Biochemist: The target is the anti-sigma B factor antagonist from Butyrivibrio fibrisolvens, or possibly one domain of it. The site is a mostly helical surface mixing hydrophobic, polar and charged side chains, and the design is a 78-residue minibinder.

Target sequence: MLTIDKTIDNKNGLFKLEGRLDTNTSRDLSAAFEETLPQLDTLTLDFEKLDYISSAGLRVILFAINTMEDKSQKVKVLHANDSIVEVLELTGFADDLDLE

Starting binder: KRKLTKEELKEVAKELRKYLIANLEEPGDPNYPGYLSEEEIEEKIANFKQILEQMDPEDPKYKALSNLIPDIVEEFEQ

The two are predicted to dock like this:
Amino acid sequence: MLTIDKTIDNKNGLFKLEGRLDTNTSRDLSAAFEETLPQLDTLTLDFEKLDYISSAGLRVILFAINTMEDKSQKVKVLHANDSIVEVLELTGFADDLDLE
Amino acid sequence: KRKLTKEELKEVAKELRKYLIANLEEPGDPNYPGYLSEEEIEEKIANFKQILEQMDPEDPKYKALSNLIPDIVEEFEQ
Repeated sequence: MLTIDKTIDNKNGLFKLEGRLDTNTSRDLSAAFEETLPQLDTLTLDFEKLDYISSAGLRVILFAINTMEDKSQKVKVLHANDSIVEVLELTGFADDLDLE
Repeated sequence: KRKLTKEELKEVAKELRKYLIANLEEPGDPNYPGYLSEEEIEEKIANFKQILEQMDPEDPKYKALSNLIPDIVEEFEQ
């Protein structure tokens, strides 16, 4: 199960994710990104309550990375737990993100 | 059982990215630059499994890699 809490303030998007980003729930995030990212200048993802990310979830994050790269912006990621940070580092995504 | 070197981790990252991109782009189109055949995908998964066999299960990178390989996740979560 994934809860997506989206806030947009003057083209600055904040997505707070709670639960699991797996094969099934990745579709929900993908749809939200396709609807919203074209309108944004910046994107922040808050992973504080995100417990799990699968390879399908990583592909959705890669889509966001590429979309924001076309705007010369890094996607900012907040509060990723240690296990998710290890996944991001192993895949090299940590170099493409602004991890805080 | 051992930890991967920094050079080995860089190579693993490159191979994981090829695997992830192959599923993101037009899968099944052999003319697509990121295309991997089913055999090539299976070979990459087998290589990742072989790497996991050499790694210390207590290494945080072990769990991270196993999390990205569907067959391995099923085996370790049961």

Structural biologist: The binder meets that site with its first and third helices. All structures and binding effects here are computed, with no experimental test. Each step makes substitutions in the parent, the best design so far.

Biochemist: The first step is Leu20→Asn with Asn67→Thr. Leu20 packs against the target's Ser55, Leu58, Arg59 and Phe93, while Asn67 only grazes its Tyr52 and Val87. Does binding go down?

Structural biologist: Yes, predicted binding drops sharply, and no reliable complex emerges. A polar amide probably suits leucine's largely hydrophobic surroundings poorly, though the two substitutions cannot be separated.

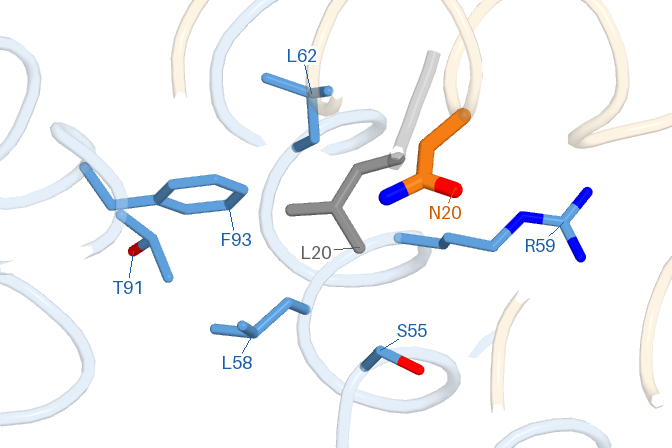
Leu20→Asn near the target's Leu58, Arg59 and Phe93, with the old side chain gray, the new one orange and target residues blue. In every panel, a dashed line is a polar contact in that particular model; the text follows the consensus of the predictions, so the two can differ.

Biochemist: Next come Ala13→Val and Ala64→Ser. Ala13 touches the target's Thr91, and Ala64 its Glu86, Val87 and Leu90. Would the binder lose grip?

Structural biologist: Yes, its predicted grip loosens greatly, leaving its placement uncertain. Valine adds bulk and serine adds polarity, and either might disturb a close fit.

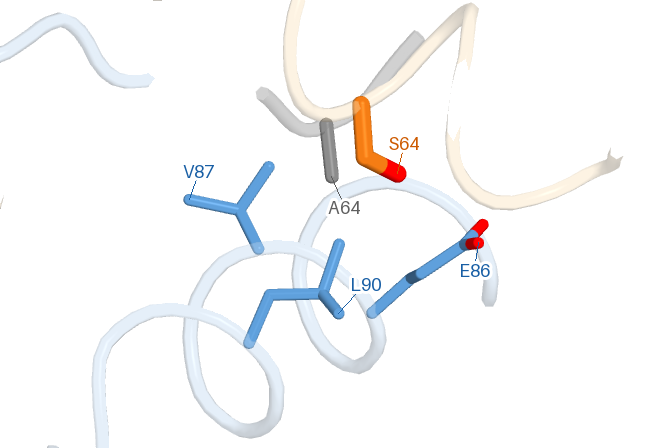
Ala64→Ser beside the target's Glu86, Val87 and Leu90.

Biochemist: Would you expect Leu20→Val alone, at that contact with the target's Leu58 and Phe93, to destabilise the complex?

Structural biologist: Yes, the complex is likely much destabilised, with no trustworthy arrangement. Valine is hydrophobic but shorter and branched nearer the backbone, so reach and shape seem to matter.

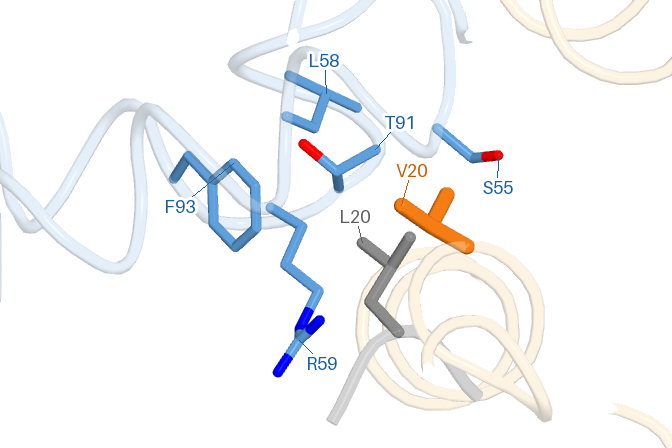
Leu20→Val with the target's Ser55, Leu58, Arg59 and Phe93.

Biochemist: Now Ala13→Arg with Leu16→Val. Both original residues touch the target's Thr91, and Leu16 also meets its Leu90. Does binding fall?

Structural biologist: Yes, it is predicted to fall. Arg13 hydrogen-bonds to the backbone of the target's Glu89, touches Gly92 and forms a salt bridge with Asp95. But Val16 no longer reaches the target's Leu90, and the binder's Lys61 loses both that leucine and its salt bridge to Glu89. The new polar contacts may not repay these losses.

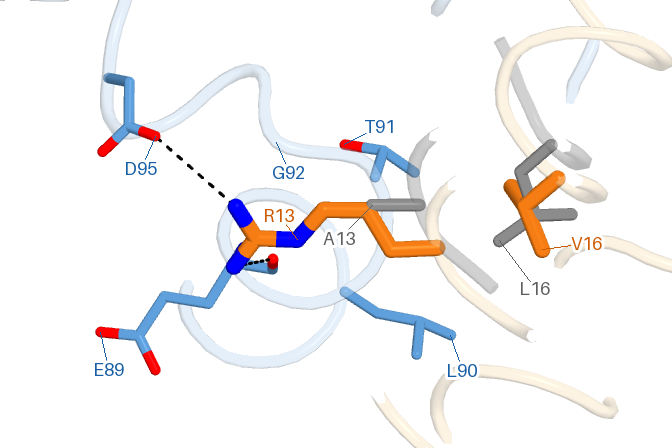
Ala13→Arg and Leu16→Val near the target's Glu89, Leu90, Thr91 and Asp95.

Biochemist: The binder's Leu65 rests on the target's Leu90. Would Leu65→Ile loosen its grip?

Structural biologist: Yes, the predicted grip is far weaker, and the binder finds no dependable position. Isoleucine has the same volume, so the leucine's shape probably matters, for this contact or for the binder's own helix.

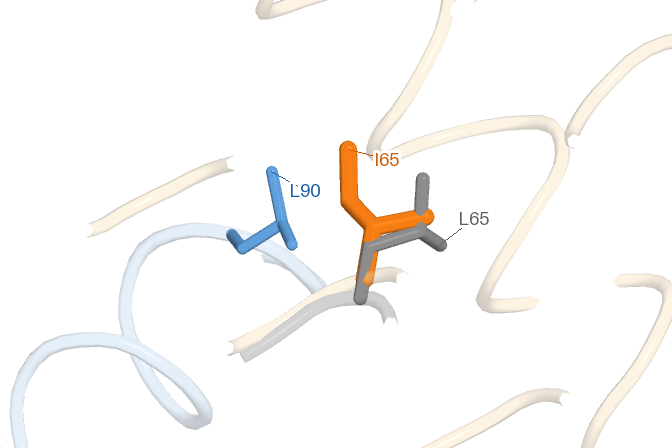
Leu65→Ile beside the target's Leu90.

Biochemist: Leu68 lies against the target's Ser55, Leu58 and Val87. Would you expect Leu68→Phe to destabilise the complex?

Structural biologist: Yes, it is likely less stable. Phe68 keeps those partners and adds the target's Thr91, so the contacts alone do not explain it. The rigid ring may fit less comfortably.

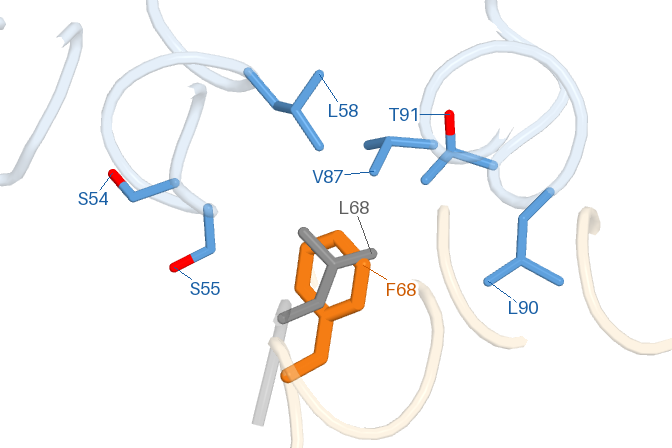
Leu68→Phe among the target's Ser55, Leu58, Val87 and Thr91.

Biochemist: Take Ala13→Leu, facing the target's Thr91, with Leu20→Tyr, facing its Leu58 and Phe93. Does binding go down?

Structural biologist: Yes, steeply in the prediction, which offers no convincing complex. Both side chains grow, so crowding is plausible, but neither can be singled out.

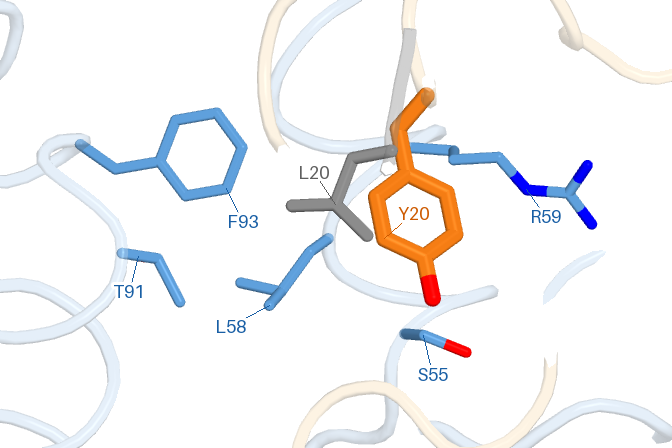
Leu20→Tyr near the target's Leu58, Arg59, Thr91 and Phe93.

Biochemist: Then Lys61→Asn with Ala64→Trp. Lys61 forms salt bridges with the target's Glu86 and Glu89 and touches Leu90, while Ala64 sits against its Glu86, Val87 and Leu90. Would the binder lose grip?

Structural biologist: Yes, its modelled grip loosens drastically, and where it sits is unclear. Asparagine cannot form salt bridges, and tryptophan needs far more room than alanine. Either could be responsible.

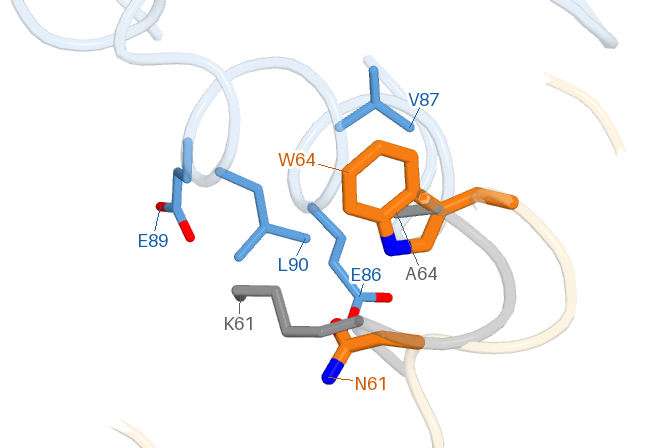
Ala64→Trp and Lys61→Asn opposite the target's Glu86, Val87, Glu89 and Leu90.

Biochemist: Ala13 adjoins the target's Thr91, while Arg17 packs against its Phe93 and pairs with Asp96. Would Ala13→Ile with Arg17→Met destabilise the complex?

Structural biologist: Yes, probably severely, and the model settles on no reliable arrangement. Methionine lacks the charge to pair with aspartate, though the bulkier isoleucine could also contribute.

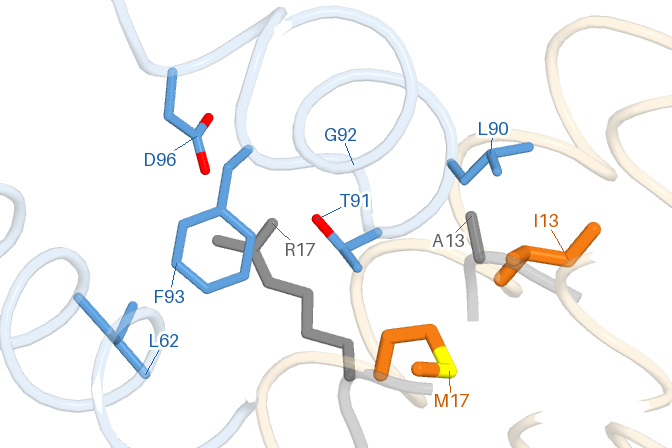
Arg17→Met and Ala13→Ile near the target's Thr91, Phe93 and Asp96.

Biochemist: With only Arg17→His, opposite the target's Phe93 and Asp96, does binding drop?

Structural biologist: Yes, predicted binding drops a long way, again without a credible placement. Histidine is shorter and mostly neutral. This position appears to need arginine's combination of reach and positive charge.

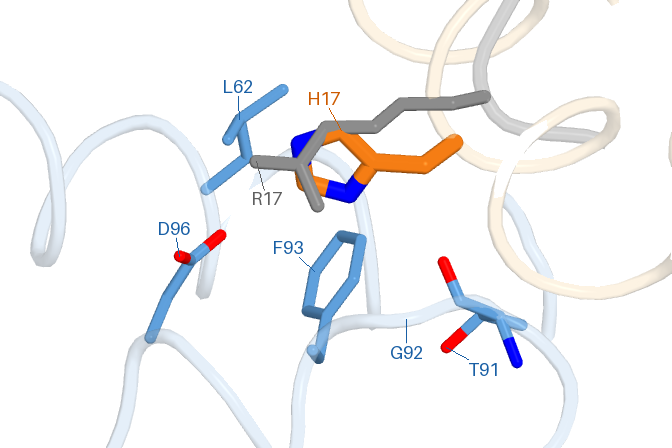
Arg17→His near the target's Phe93 and Asp96.

Biochemist: Asn23, on the binder's first helix, has no steady target contact. Would Asn23→Asp cost any grip?

Structural biologist: No, the predicted grip stays about the same, so the parent stands. Asp23 packs against the target's Arg59 and forms a salt bridge with it. At the interface edge, that pairing may only offset the cost of shedding water.

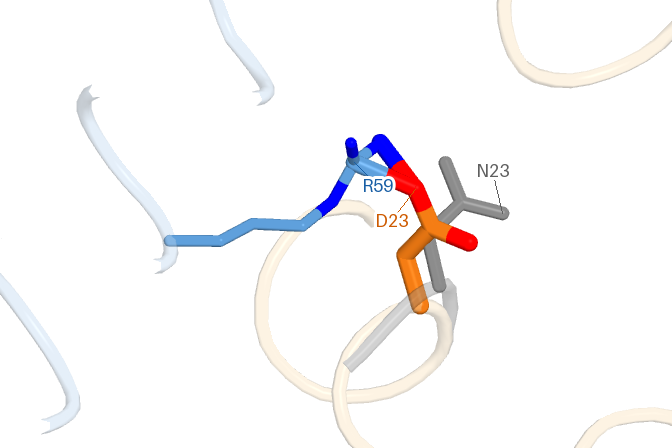
Asn23→Asp beside the target's Arg59.

Biochemist: Would you expect Leu65→Ala, at the binder's contact with the target's Leu90, to destabilise the complex?

Structural biologist: Yes, it is likely far less stable, and its geometry is uncertain. Alanine probably leaves a gap. Together with the isoleucine result, this suggests that both size and shape count here.

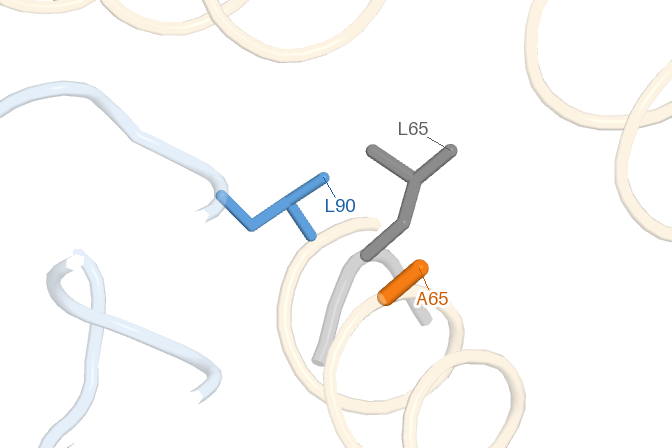
Leu65→Ala opposite the target's Leu90.

Biochemist: The binder's Glu58 lies in a loop with no regular target partner. Does binding go down after Glu58→Asn?

Structural biologist: No, it is predicted to stay roughly level, and the substitution is not kept. Asn58 also stays clear of the target, which probably explains the indifference, although the binder's Leu24 loses touch with the target's Arg59.

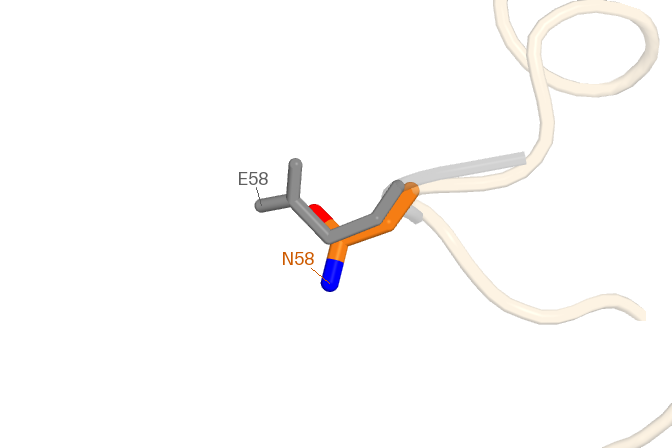
Glu58→Asn, with no target residue close enough to draw.

Biochemist: Glu25, in the loop after the binder's first helix, has no lasting target contact either. Would Glu25→Tyr loosen the grip?

Structural biologist: No, the predicted grip tightens, and this becomes the parent. Tyr25 packs against the target's Phe63, plausibly extending the interface over an aromatic surface that glutamate suits poorly. Elsewhere, the binder's Lys61 gains packing against the target's Glu89, and its Glu75 hydrogen-bonds to the target's Ser55.

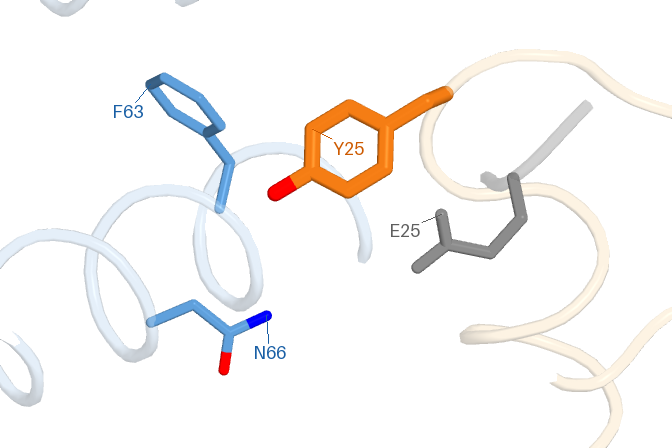
Glu25→Tyr near the target's Phe63 and Asn66.

Biochemist: In that parent, Ala64 still meets the target's Glu86, Val87 and Leu90. Would Ala64→Leu destabilise the complex?

Structural biologist: Yes, it is likely destabilised substantially. Leu64 keeps those partners, but the binder's Ala13 and Leu16 lose the target's Thr91, and its Pro60 loses Glu86. The larger side chain seems to wedge the surfaces apart.

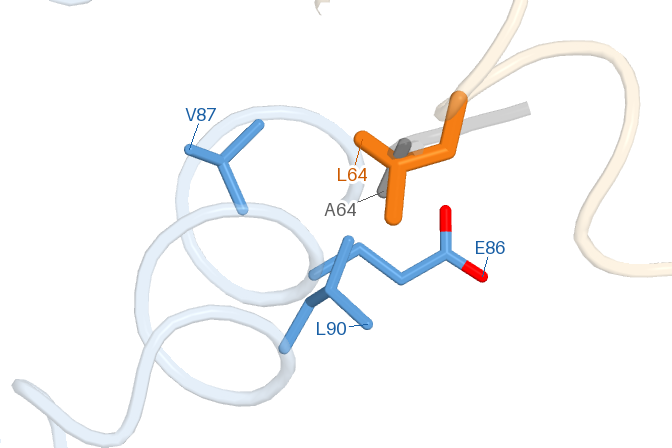
Ala64→Leu against the target's Glu86, Val87 and Leu90.

Biochemist: Consider Ala13→Asn with Leu16→Tyr, where the alanine touches the target's Thr91 and the leucine its Leu90 and Thr91. Does binding fall?

Structural biologist: Yes, predicted binding falls heavily, with no well-defined complex. Both substitutions add bulk and polarity to what looks like a snug patch, and their effects cannot be told apart.

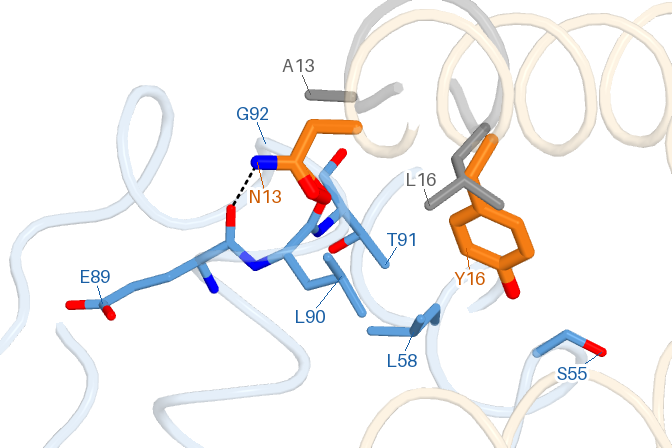
Ala13→Asn and Leu16→Tyr near the target's Glu89, Leu90 and Thr91.

Biochemist: Now Asn23→Gln with Glu38→Lys. In this parent Asn23 touches the target's Arg59, while Glu38, on the second helix, has no steady target contact. Would the binder lose grip?

Structural biologist: No, its predicted grip tightens, and both are carried forward. Gln23 still meets the target's Arg59, Lys38 gains no partner, and the binder's Ala64 loses the target's Leu90. These contacts do not explain the gain. Glutamine's greater preference for helices or the altered surface charge might contribute.

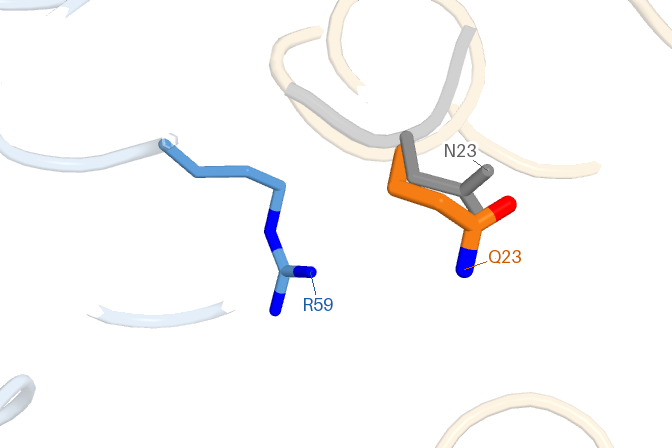
Asn23→Gln beside the target's Arg59.

Biochemist: Pro70 makes no consistent target contact, while Asp71 hydrogen-bonds to the target's Tyr52 and touches Ser54. Would you expect Pro70→Ala with Asp71→Asn to destabilise the complex?

Structural biologist: No, the complex is likely stabilised, and both are kept. Asn71 retains those contacts, packs against the target's Ser55 and hydrogen-bonds to its backbone. The binder's Leu68 also regains Ser55, though its Glu75 loses a hydrogen bond to the backbone of the target's Ala56, and Lys61 its packing against Glu89. An amide can donate hydrogen bonds as well as accept them, while Ala70, still off the interface, may regularise the third helix. Either could help.

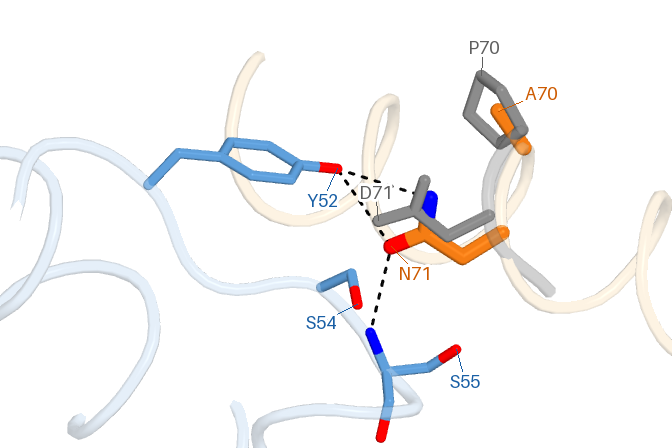
Asp71→Asn and Pro70→Ala near the target's Tyr52, Ser54 and Ser55.

Biochemist: Which design is best overall?

Structural biologist: This last one, carrying Asn23→Gln, Glu25→Tyr, Glu38→Lys, Pro70→Ala and Asp71→Asn. It is predicted to bind far better than the start, with a confidently modelled interface.

Final binder: KRKLTKEELKEVAKELRKYLIAQLYEPGDPNYPGYLSKEEIEEKIANFKQILEQMDPEDPKYKALSNLIANIVEEFEQ

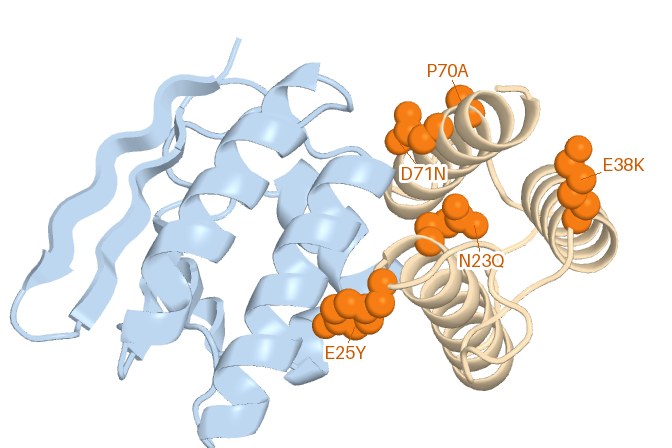
The final complex, with the target pale blue, the binder pale orange and side chains that differ from the start as orange spheres.

Biochemist: So what does this target want from a binder?

Structural biologist: The predictions favor a closely fitted hydrophobic centre, with binder leucines at 16, 20, 65 and 68 covering the target's Leu58, Leu90, Thr91 and Phe93. Alanine suits position 64, against the target's Val87. It also seems a sensible choice at 13, although that position never changes alone. Long, positive side chains flank this centre: Arg17 for the target's Asp96 and, on less direct evidence, Lys61 for its Glu86 and Glu89.

The predicted gains come around the edges. The clearest is the binder's aromatic Tyr25 against the target's Phe63, with a hydrogen bond to Asn66 in the final model. Neutral amides are also favored, Gln23 by the target's Arg59 and Asn71 by its Tyr52 and Ser55, though each arrives with a second substitution. The predictions argue against reshaping the central leucines, enlarging Ala64 or giving up Arg17, and against assuming that an extra contact or salt bridge means tighter binding.